The target was a NIPSNAP domain-containing protein from Pseudomonadota, possibly a single domain of it. Its site was mostly helical, with a hydrophobic patch alongside basic and acidic side chains.

Target sequence: MIVDERTYTIAPGLLSEYLAEHLRVALPIMRKHLGEPFAYFTTETGELNQFVHLWRYENMADRETRREALYRDADWLDYRRSTGERGWVRHQHNRLLKSLAGAPTALAEGRHDAR

The binder was an antibody Fv, with its heavy chain (HC) and light chain (LC) each numbered sequentially.

Starting sequences: VH: QVQLVQSGAEVKKPGSSVKVSCKASGYTLNFHVIHWVRQAPGQGLEWIGYIIRLLDSAEYNQKFKDKATITADESTNTAYMELSSLRSEDTAVYYCARDEIPIDYWGQGTLVTVSS VL: DIQMTQSPSTLSASVGDRVTITCSASSSVRNVHWYQQKPGKAPKLLIYTTSRLQSGVPARFSGSGSGTEFTLTISSLQPDDFATYYCHQDSYTPWTFGQGTKVEVK

Backbone model:
Amino acid sequence: MIVDERTYTIAPGLLSEYLAEHLRVALPIMRKHLGEPFAYFTTETGELNQFVHLWRYENMADRETRREALYRDADWLDYRRSTGERGWVRHQHNRLLKSLAGAPTALAEGRHDAR
Amino acid sequence: QVQLVQSGAEVKKPGSSVKVSCKASGYTLNFHVIHWVRQAPGQGLEWIGYIIRLLDSAEYNQKFKDKATITADESTNTAYMELSSLRSEDTAVYYCARDEIPIDYWGQGTLVTVSS
Amino acid sequence: DIQMTQSPSTLSASVGDRVTITCSASSSVRNVHWYQQKPGKAPKLLIYTTSRLQSGVPARFSGSGSGTEFTLTISSLQPDDFATYYCHQDSYTPWTFGQGTKVEVK
């Protein structure tokens, strides 16, 4: 299992707007291809105005396949264009994390049947 | 299977209030937007507002800002809409609906009748 | 507020007809969605994001348009298609619906 930790730095004063649009528009599109998110956070200290969202994959090939499907989705391309025009995101980065075998998952996952 | 099940029909007097419930099954409300839409008899559809449970945030059509209050309860997986100061023109079928780009599932509707 | 105006308000048609319903926005919107509603039932999504067919919707339904002008087309009307159709915009609040187009038996 690998976890893709994605960190988006949002322009000061715009985080609330970005989060609302992400949850209303981006998340349904991402869910269609990536499944349910592993976890959502905002930063409380350090570098502020960040949205951190985590996605779980079986392996690197699974991640590649599912993200390629996302990038071919026309609704996703429209969302990307729209958010680019609004200038919300200042920069972004990610880390690919491997679980340690047998270590507990600290976060409880929501139980749901969404695809 | 995703379902939205609403509370039953209500008959109310002018000036009173009503709270309509919308219970989700087959998914959790936390990651979804729930809308409320009304349809007066023989009329079209009118958007009231939505709630994003994860942000504890509701947005309203300005027309309904002083009429409707939209809330949600994670523990029961239920969204609510309360209508206050009811008048006869508030007689309508009230729908809750899930937004999965766009609104893709609707509850069965709740008829609220306001009469003397 | 963006007003969505549908044309025609009522349309009489026969099975097999090509049906076209238009939706005009009072100012530019990103996309329009189309819903079907039968008496006593909740609306059902047909077309989302202007031209994308919802899962389980027959291929005879299609959508197109941009800016302020959008259309829903039924290529060959079937008995199940007699209903009221609504367009909907969710680009700018308040989100608005067209007034509806009733498609009825000729």

All structures and binding outcomes were computed, not measured. Each variant was compared with the template, the best design up to that point.

At the start, HC Ile52, Leu54 and Leu55 covered the patch formed by target Leu19, Ala20 and Leu23. Target Arg24 lay against HC Val33 and LC Trp95 and paired with LC Asp90. Further salt bridges joined HC Glu100 to target Arg31 and LC Arg52 to target Asp75.

The first variant changed LC arginine 30 to glutamine and LC arginine 52 to phenylalanine. According to the prediction, it bound worse than the template. LC Arg30 had sat near the like charge of target Arg86, while LC Arg52 had paired with target Asp75. Losing that pair may have outweighed any relief from repulsion, but the variant could not be placed reliably on the target, so its contacts were unknown. Both arginines stayed.

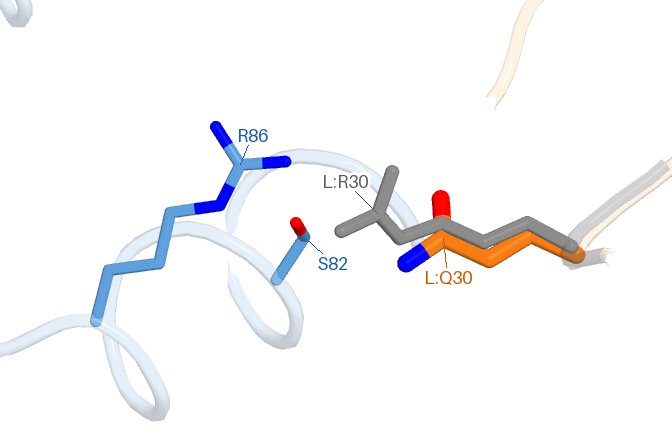
LC arginine 30 to glutamine, overlaid on the earlier design's pose, with the old side chain gray, the new one orange, and target Ser82 and Arg86 blue. Dashes in these pictures mark polar contacts in a single prediction; the text follows the consensus of the predictions, so the two can differ.

HC serine 57 to tyrosine with LC tryptophan 95 to phenylalanine was modelled as a probable improvement. HC Ser57 had made no lasting contact, whereas the tyrosine reached target Ser16 and Ala20, where small side chains leave room for a ring to lie on the helix. LC Phe95 still rested against target Arg24. Elsewhere, LC Arg30 gained a salt bridge to target Glu21, and backbone hydrogen bonds linked LC Asp90 to target Arg24 and LC Ser91 to target Arg86. Neither mutation could be credited alone, and both entered the template.

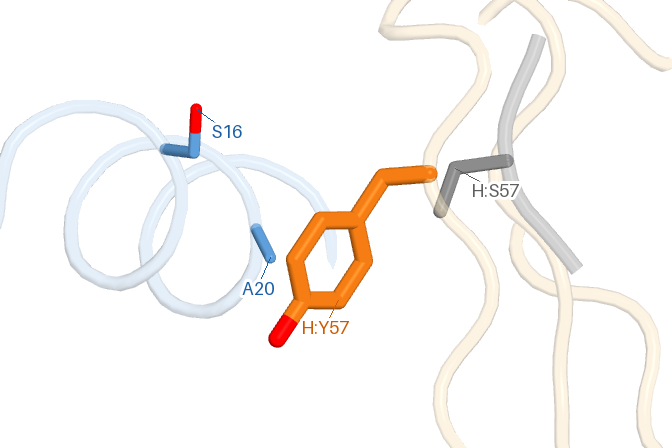
HC serine 57 to tyrosine, with target Ser16 and Ala20.

For HC leucine 54 to arginine versus the template, the computed verdict was worse. The leucine had touched target Leu23, and the arginine found no stable partner. Trading a hydrophobic contact for an unpaired charge probably explained the loss, and the leucine was retained.

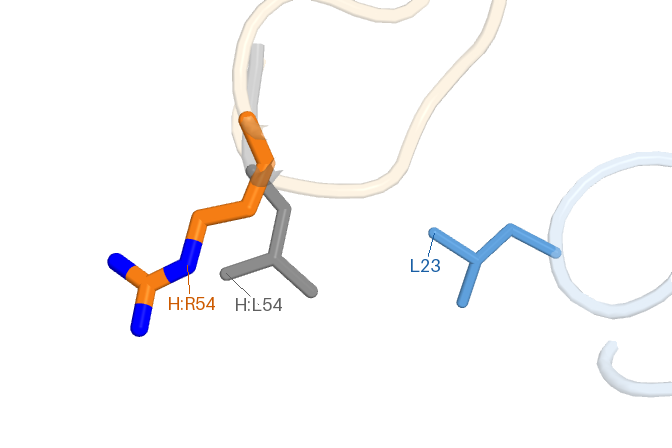
HC leucine 54 to arginine, with target Leu23.

Once HC leucine 55 to isoleucine was introduced, the Fv became a tighter predicted binder. Both isomers contacted target Leu19, Ala20 and Leu23, and HC Phe31 lost its contact with target Leu27, so the contacts did not explain the gain. Branching closer to the backbone may simply have fitted the patch better. This variant became the template.

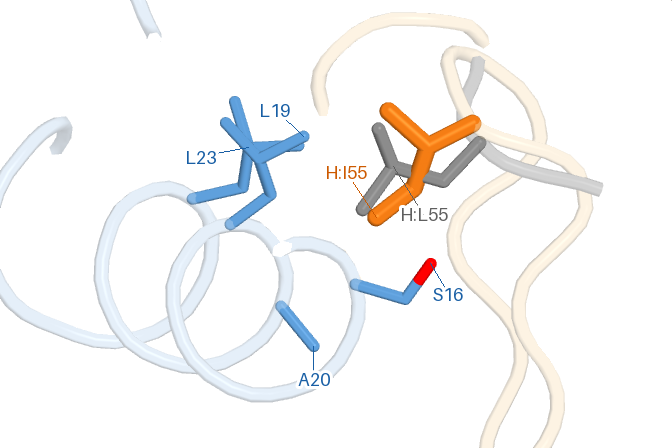
HC leucine 55 to isoleucine, with target Ser16, Leu19, Ala20 and Leu23.

The variant changing LC phenylalanine 95 to aspartate was predicted to bind worse than the template. The aspartate formed a salt bridge with target Arg24, but the ring's packing was gone, and LC Asp90 lost both its salt bridge and its backbone hydrogen bond to that arginine. The new acid appeared to compete with an existing partner while removing a surface for the arginine to lie on. The phenylalanine stayed.

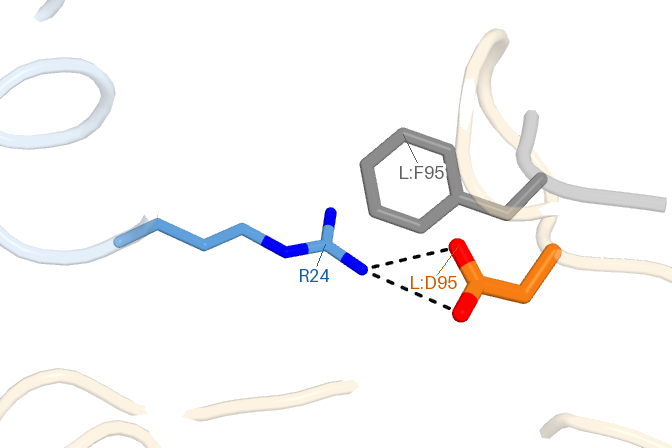
LC phenylalanine 95 to aspartate, with target Arg24.

HC phenylalanine 31 to methionine with LC serine 91 to arginine came out of the calculation as a probable improvement. HC Phe31 had by then only grazed target Arg31, whereas the flexible methionine settled against target Tyr40. LC Ser91 had lacked a steady partner in this template, and the longer, positive arginine reached target Asp78 to form a salt bridge. Either gain could have offset the accompanying losses, which were LC Arg30's packing with target Ser82 and LC Asp90's salt bridge to target Arg24. Both mutations were carried forward.

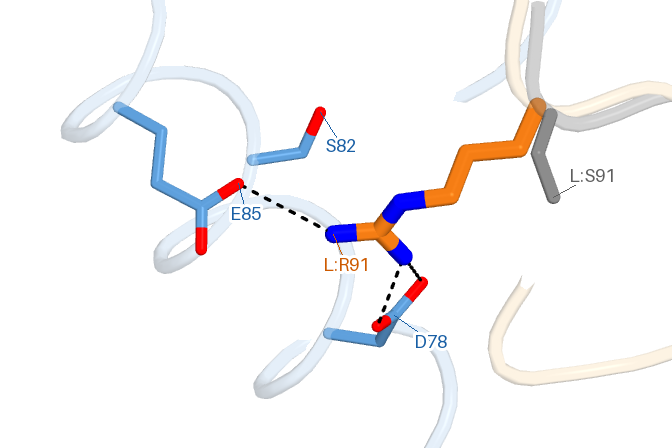
LC serine 91 to arginine, with target Asp78, Ser82 and Glu85.

The next variant combined HC threonine 28 to phenylalanine, HC tyrosine 50 to tryptophan, LC tyrosine 92 to histidine and LC phenylalanine 95 to tyrosine. Against the template, the prediction read worse. HC position 28 and LC position 92 had no steady contact before or after. HC Trp50 lay against target Ala20, where the tyrosine had met target Arg24, and LC Tyr95 only brushed that arginine. The bridge from LC Arg91 to target Asp78 also disappeared. These losses seemed to outweigh gains that included salt bridges from HC Asp99 to target Arg24 and from LC Arg30 to target Glu85. The set was dropped.

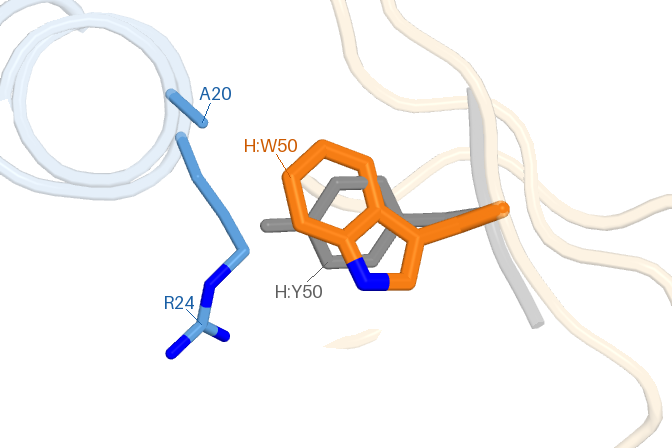
HC tyrosine 50 to tryptophan, with target Ala20 and Arg24.

With LC tyrosine 92 to arginine introduced, modelled binding became neither tighter nor weaker. The tyrosine had made no persistent contact, and the arginine sat near the like charge of target Arg86. A new contact between HC Ile101 and target Arg24 may have balanced any repulsion. The template was unchanged.

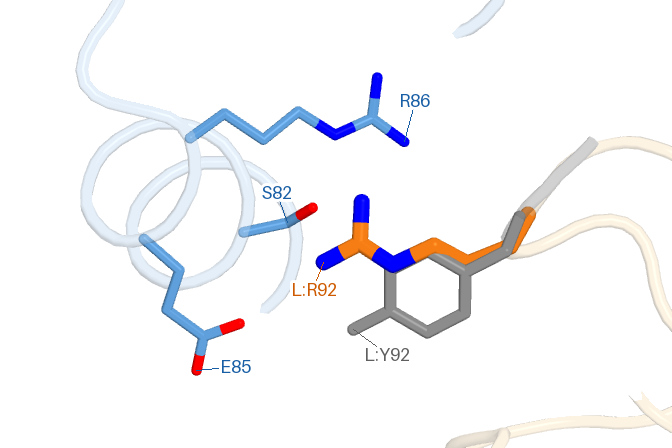
LC tyrosine 92 to arginine, with target Ser82, Glu85 and Arg86.

Another variant carried HC threonine 28 to arginine, HC isoleucine 52 to threonine, LC arginine 52 to methionine and LC phenylalanine 95 to tyrosine. By the prediction, it bound worse than the template. HC Arg28, like the threonine before it, found no partner. HC Thr52 still met target Ala20 and Leu23, though with a smaller, more polar side chain. LC Met52 gave up the bridge to target Asp75, along with the like-charge approach to target Lys32. LC Tyr95 kept the packing with target Arg24 and added a hydrogen bond, and LC Thr49 gained one to target Asp75. Poorer hydrophobic cover or the missing bridge might have been responsible, and none of the mutations was kept.

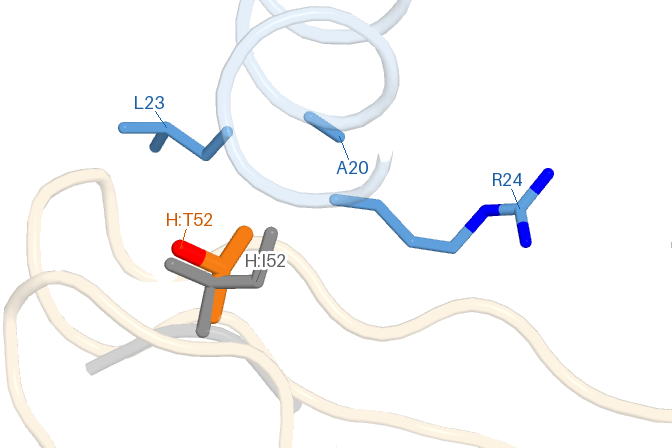
HC isoleucine 52 to threonine, with target Ala20, Leu23 and Arg24.

HC histidine 32 to tyrosine, HC isoleucine 101 to glycine and HC proline 102 to glycine were together computed to be a likely improvement. The tyrosine packed against target Arg31, which the histidine had scarcely reached. HC Gly101 surrendered the isoleucine's packing with target Val25, Pro28 and Ile29, keeping only a faint touch on Pro28, and HC position 102 remained out of contact. LC Arg52 gained a bridge to target Asp73. The larger ring, a more flexible loop, or both may have paid for the lost packing. All three joined the template.

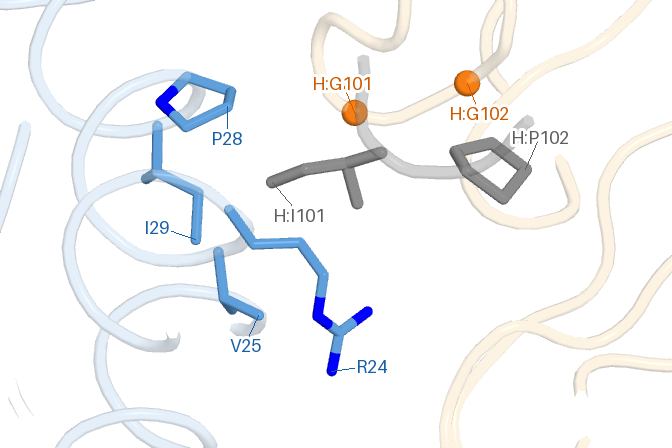
HC isoleucine 101 to glycine and proline 102 to glycine, with target Arg24, Val25, Pro28 and Ile29.

For HC tyrosine 32 to methionine, HC glycine 101 to aspartate, LC aspartate 90 to serine and LC phenylalanine 95 to tryptophan, the computed result against the template was far worse. HC Met32 lost the ring's contact with target Arg31. HC Asp101 only skimmed target Pro28, as the glycine had, but brought a charge near nonpolar surface. LC Ser90 kept the backbone hydrogen bond to target Arg24 and LC Trp95 kept the packing, although an acid was now missing beside that arginine. The contacts only partly explained so large a drop, and the variant was discarded.

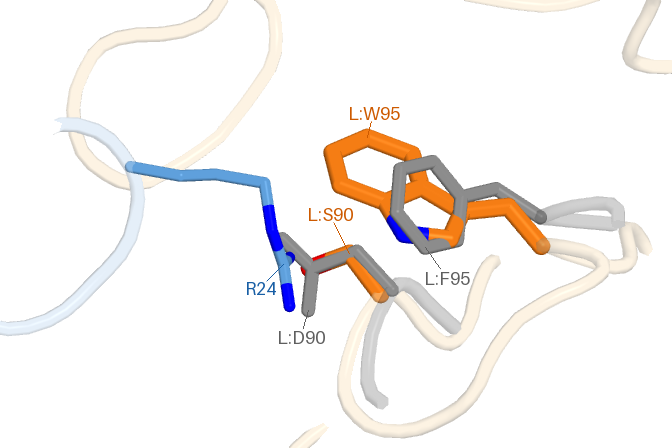
LC aspartate 90 to serine and phenylalanine 95 to tryptophan, with target Arg24.

After HC glutamate 100 to asparagine and LC arginine 30 to serine were introduced, the Fv was expected to bind about as tightly as before. HC Asn100 replaced the salt bridge to target Arg31 with a hydrogen bond and lost the packing with target Pro28. LC Ser30 hardly reached target Asp78, with which the arginine had packed and paired. Neither bridge seemed essential, perhaps because pairing charges costs them some hydration. The template stood.

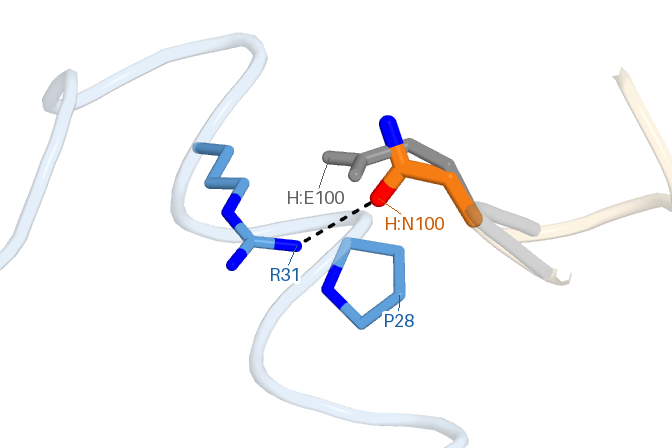
HC glutamate 100 to asparagine, with target Pro28 and Arg31.

A variant with only LC arginine 30 to serine was predicted to bind no differently from the template. A hydrogen bond to target Asp78 replaced the arginine's packing and salt bridge, apparently an even trade. Read with the preceding variant, this suggested that HC Asn100 was also roughly neutral. The serine was not adopted.

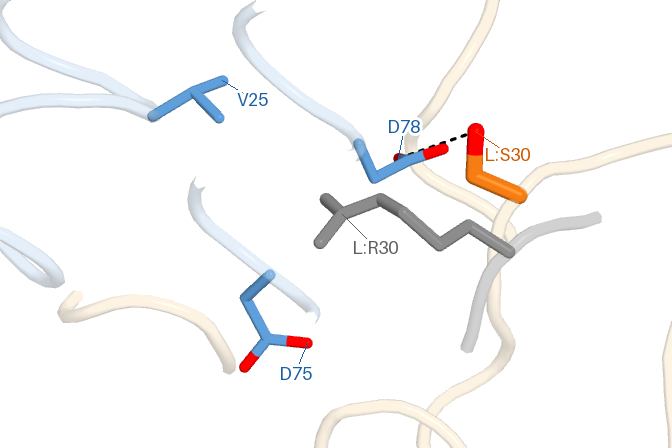
LC arginine 30 to serine, with target Val25, Asp75 and Asp78.

HC isoleucine 34 to methionine, HC glutamate 100 to asparagine, HC isoleucine 103 to leucine and the framework mutation LC tyrosine 48 to leucine were modelled as a probable improvement. Only HC position 100 contacted the target, again exchanging its salt bridge to target Arg31 for a hydrogen bond. HC Met31 gained a backbone hydrogen bond to the same arginine, while LC Arg52 left target Asp73 and Asp75 and lay against target Lys32. Since the asparagine had looked neutral, the other mutations may have helped indirectly by adjusting the loops. This variant became the template.

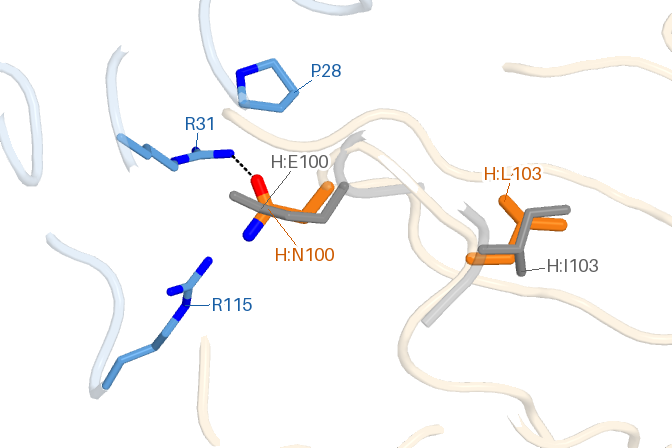
HC glutamate 100 to asparagine and isoleucine 103 to leucine, with target Pro28, Arg31 and Arg115.

For HC tyrosine 27 to threonine with HC tyrosine 50 to phenylalanine, predicted binding was equivalent to the template's. HC Thr27 lost a marginal touch on target Ala114, and HC Phe50 preserved the packing with target Arg24, suggesting that the ring mattered more than its hydroxyl. Neither mutation was kept.

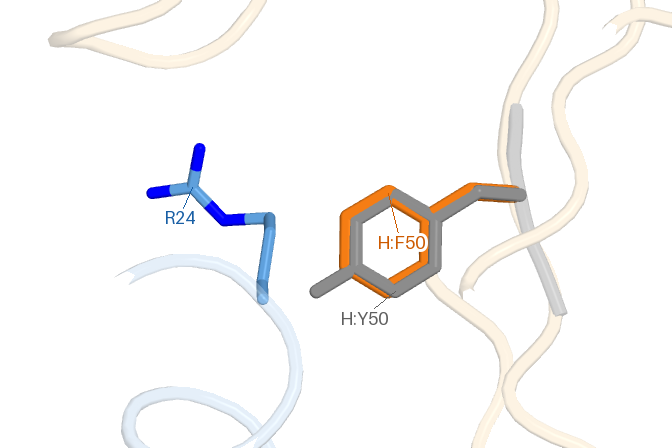
HC tyrosine 50 to phenylalanine, with target Arg24.

The best design overall carried HC Met31, Tyr32, Met34, Ile55, Tyr57, Asn100, Gly101, Gly102 and Leu103, with LC Leu48, Arg91 and Phe95. It was predicted to bind far better than the start, and its interface was modelled with confidence.

Final sequences: VH: QVQLVQSGAEVKKPGSSVKVSCKASGYTLNMYVMHWVRQAPGQGLEWIGYIIRLIDYAEYNQKFKDKATITADESTNTAYMELSSLRSEDTAVYYCARDNGGLDYWGQGTLVTVSS VL: DIQMTQSPSTLSASVGDRVTITCSASSSVRNVHWYQQKPGKAPKLLILTTSRLQSGVPARFSGSGSGTEFTLTISSLQPDDFATYYCHQDRYTPFTFGQGTKVEVK

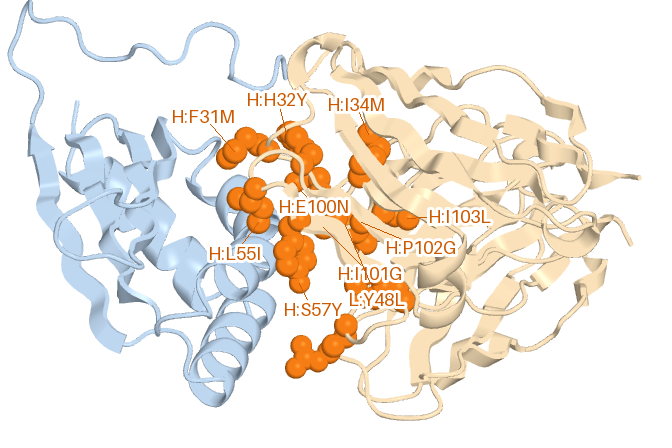
The final complex, with the target pale blue, the binder pale orange and side chains that differ from the start as orange spheres.

Overall, the predictions favored aliphatic side chains at HC positions 52, 54 and 55 over target Leu19, Ala20 and Leu23, with isoleucine preferred to leucine at 55. Around target Arg24 they favored HC Val33, tyrosine or phenylalanine at HC position 50, LC Phe95 and a backbone hydrogen bond involving LC Asp90. Favorable combinations also placed HC Tyr57 on target Ala20, HC Met31 on target Tyr40, HC Tyr32 on target Arg31 and LC Arg91 opposite target Asp78, with glycines at HC positions 101 and 102. Neutral hydrogen-bonding residues sufficed at HC position 100 and LC position 30. The clearest changes to avoid were arginine at HC position 54 and aspartate at LC position 95, each of which replaced packing with a charge. Tryptophan at HC position 50, threonine at HC position 52, larger rings at LC position 95 and replacement of LC Arg52 were also disfavored, though only ever in combination with other mutations.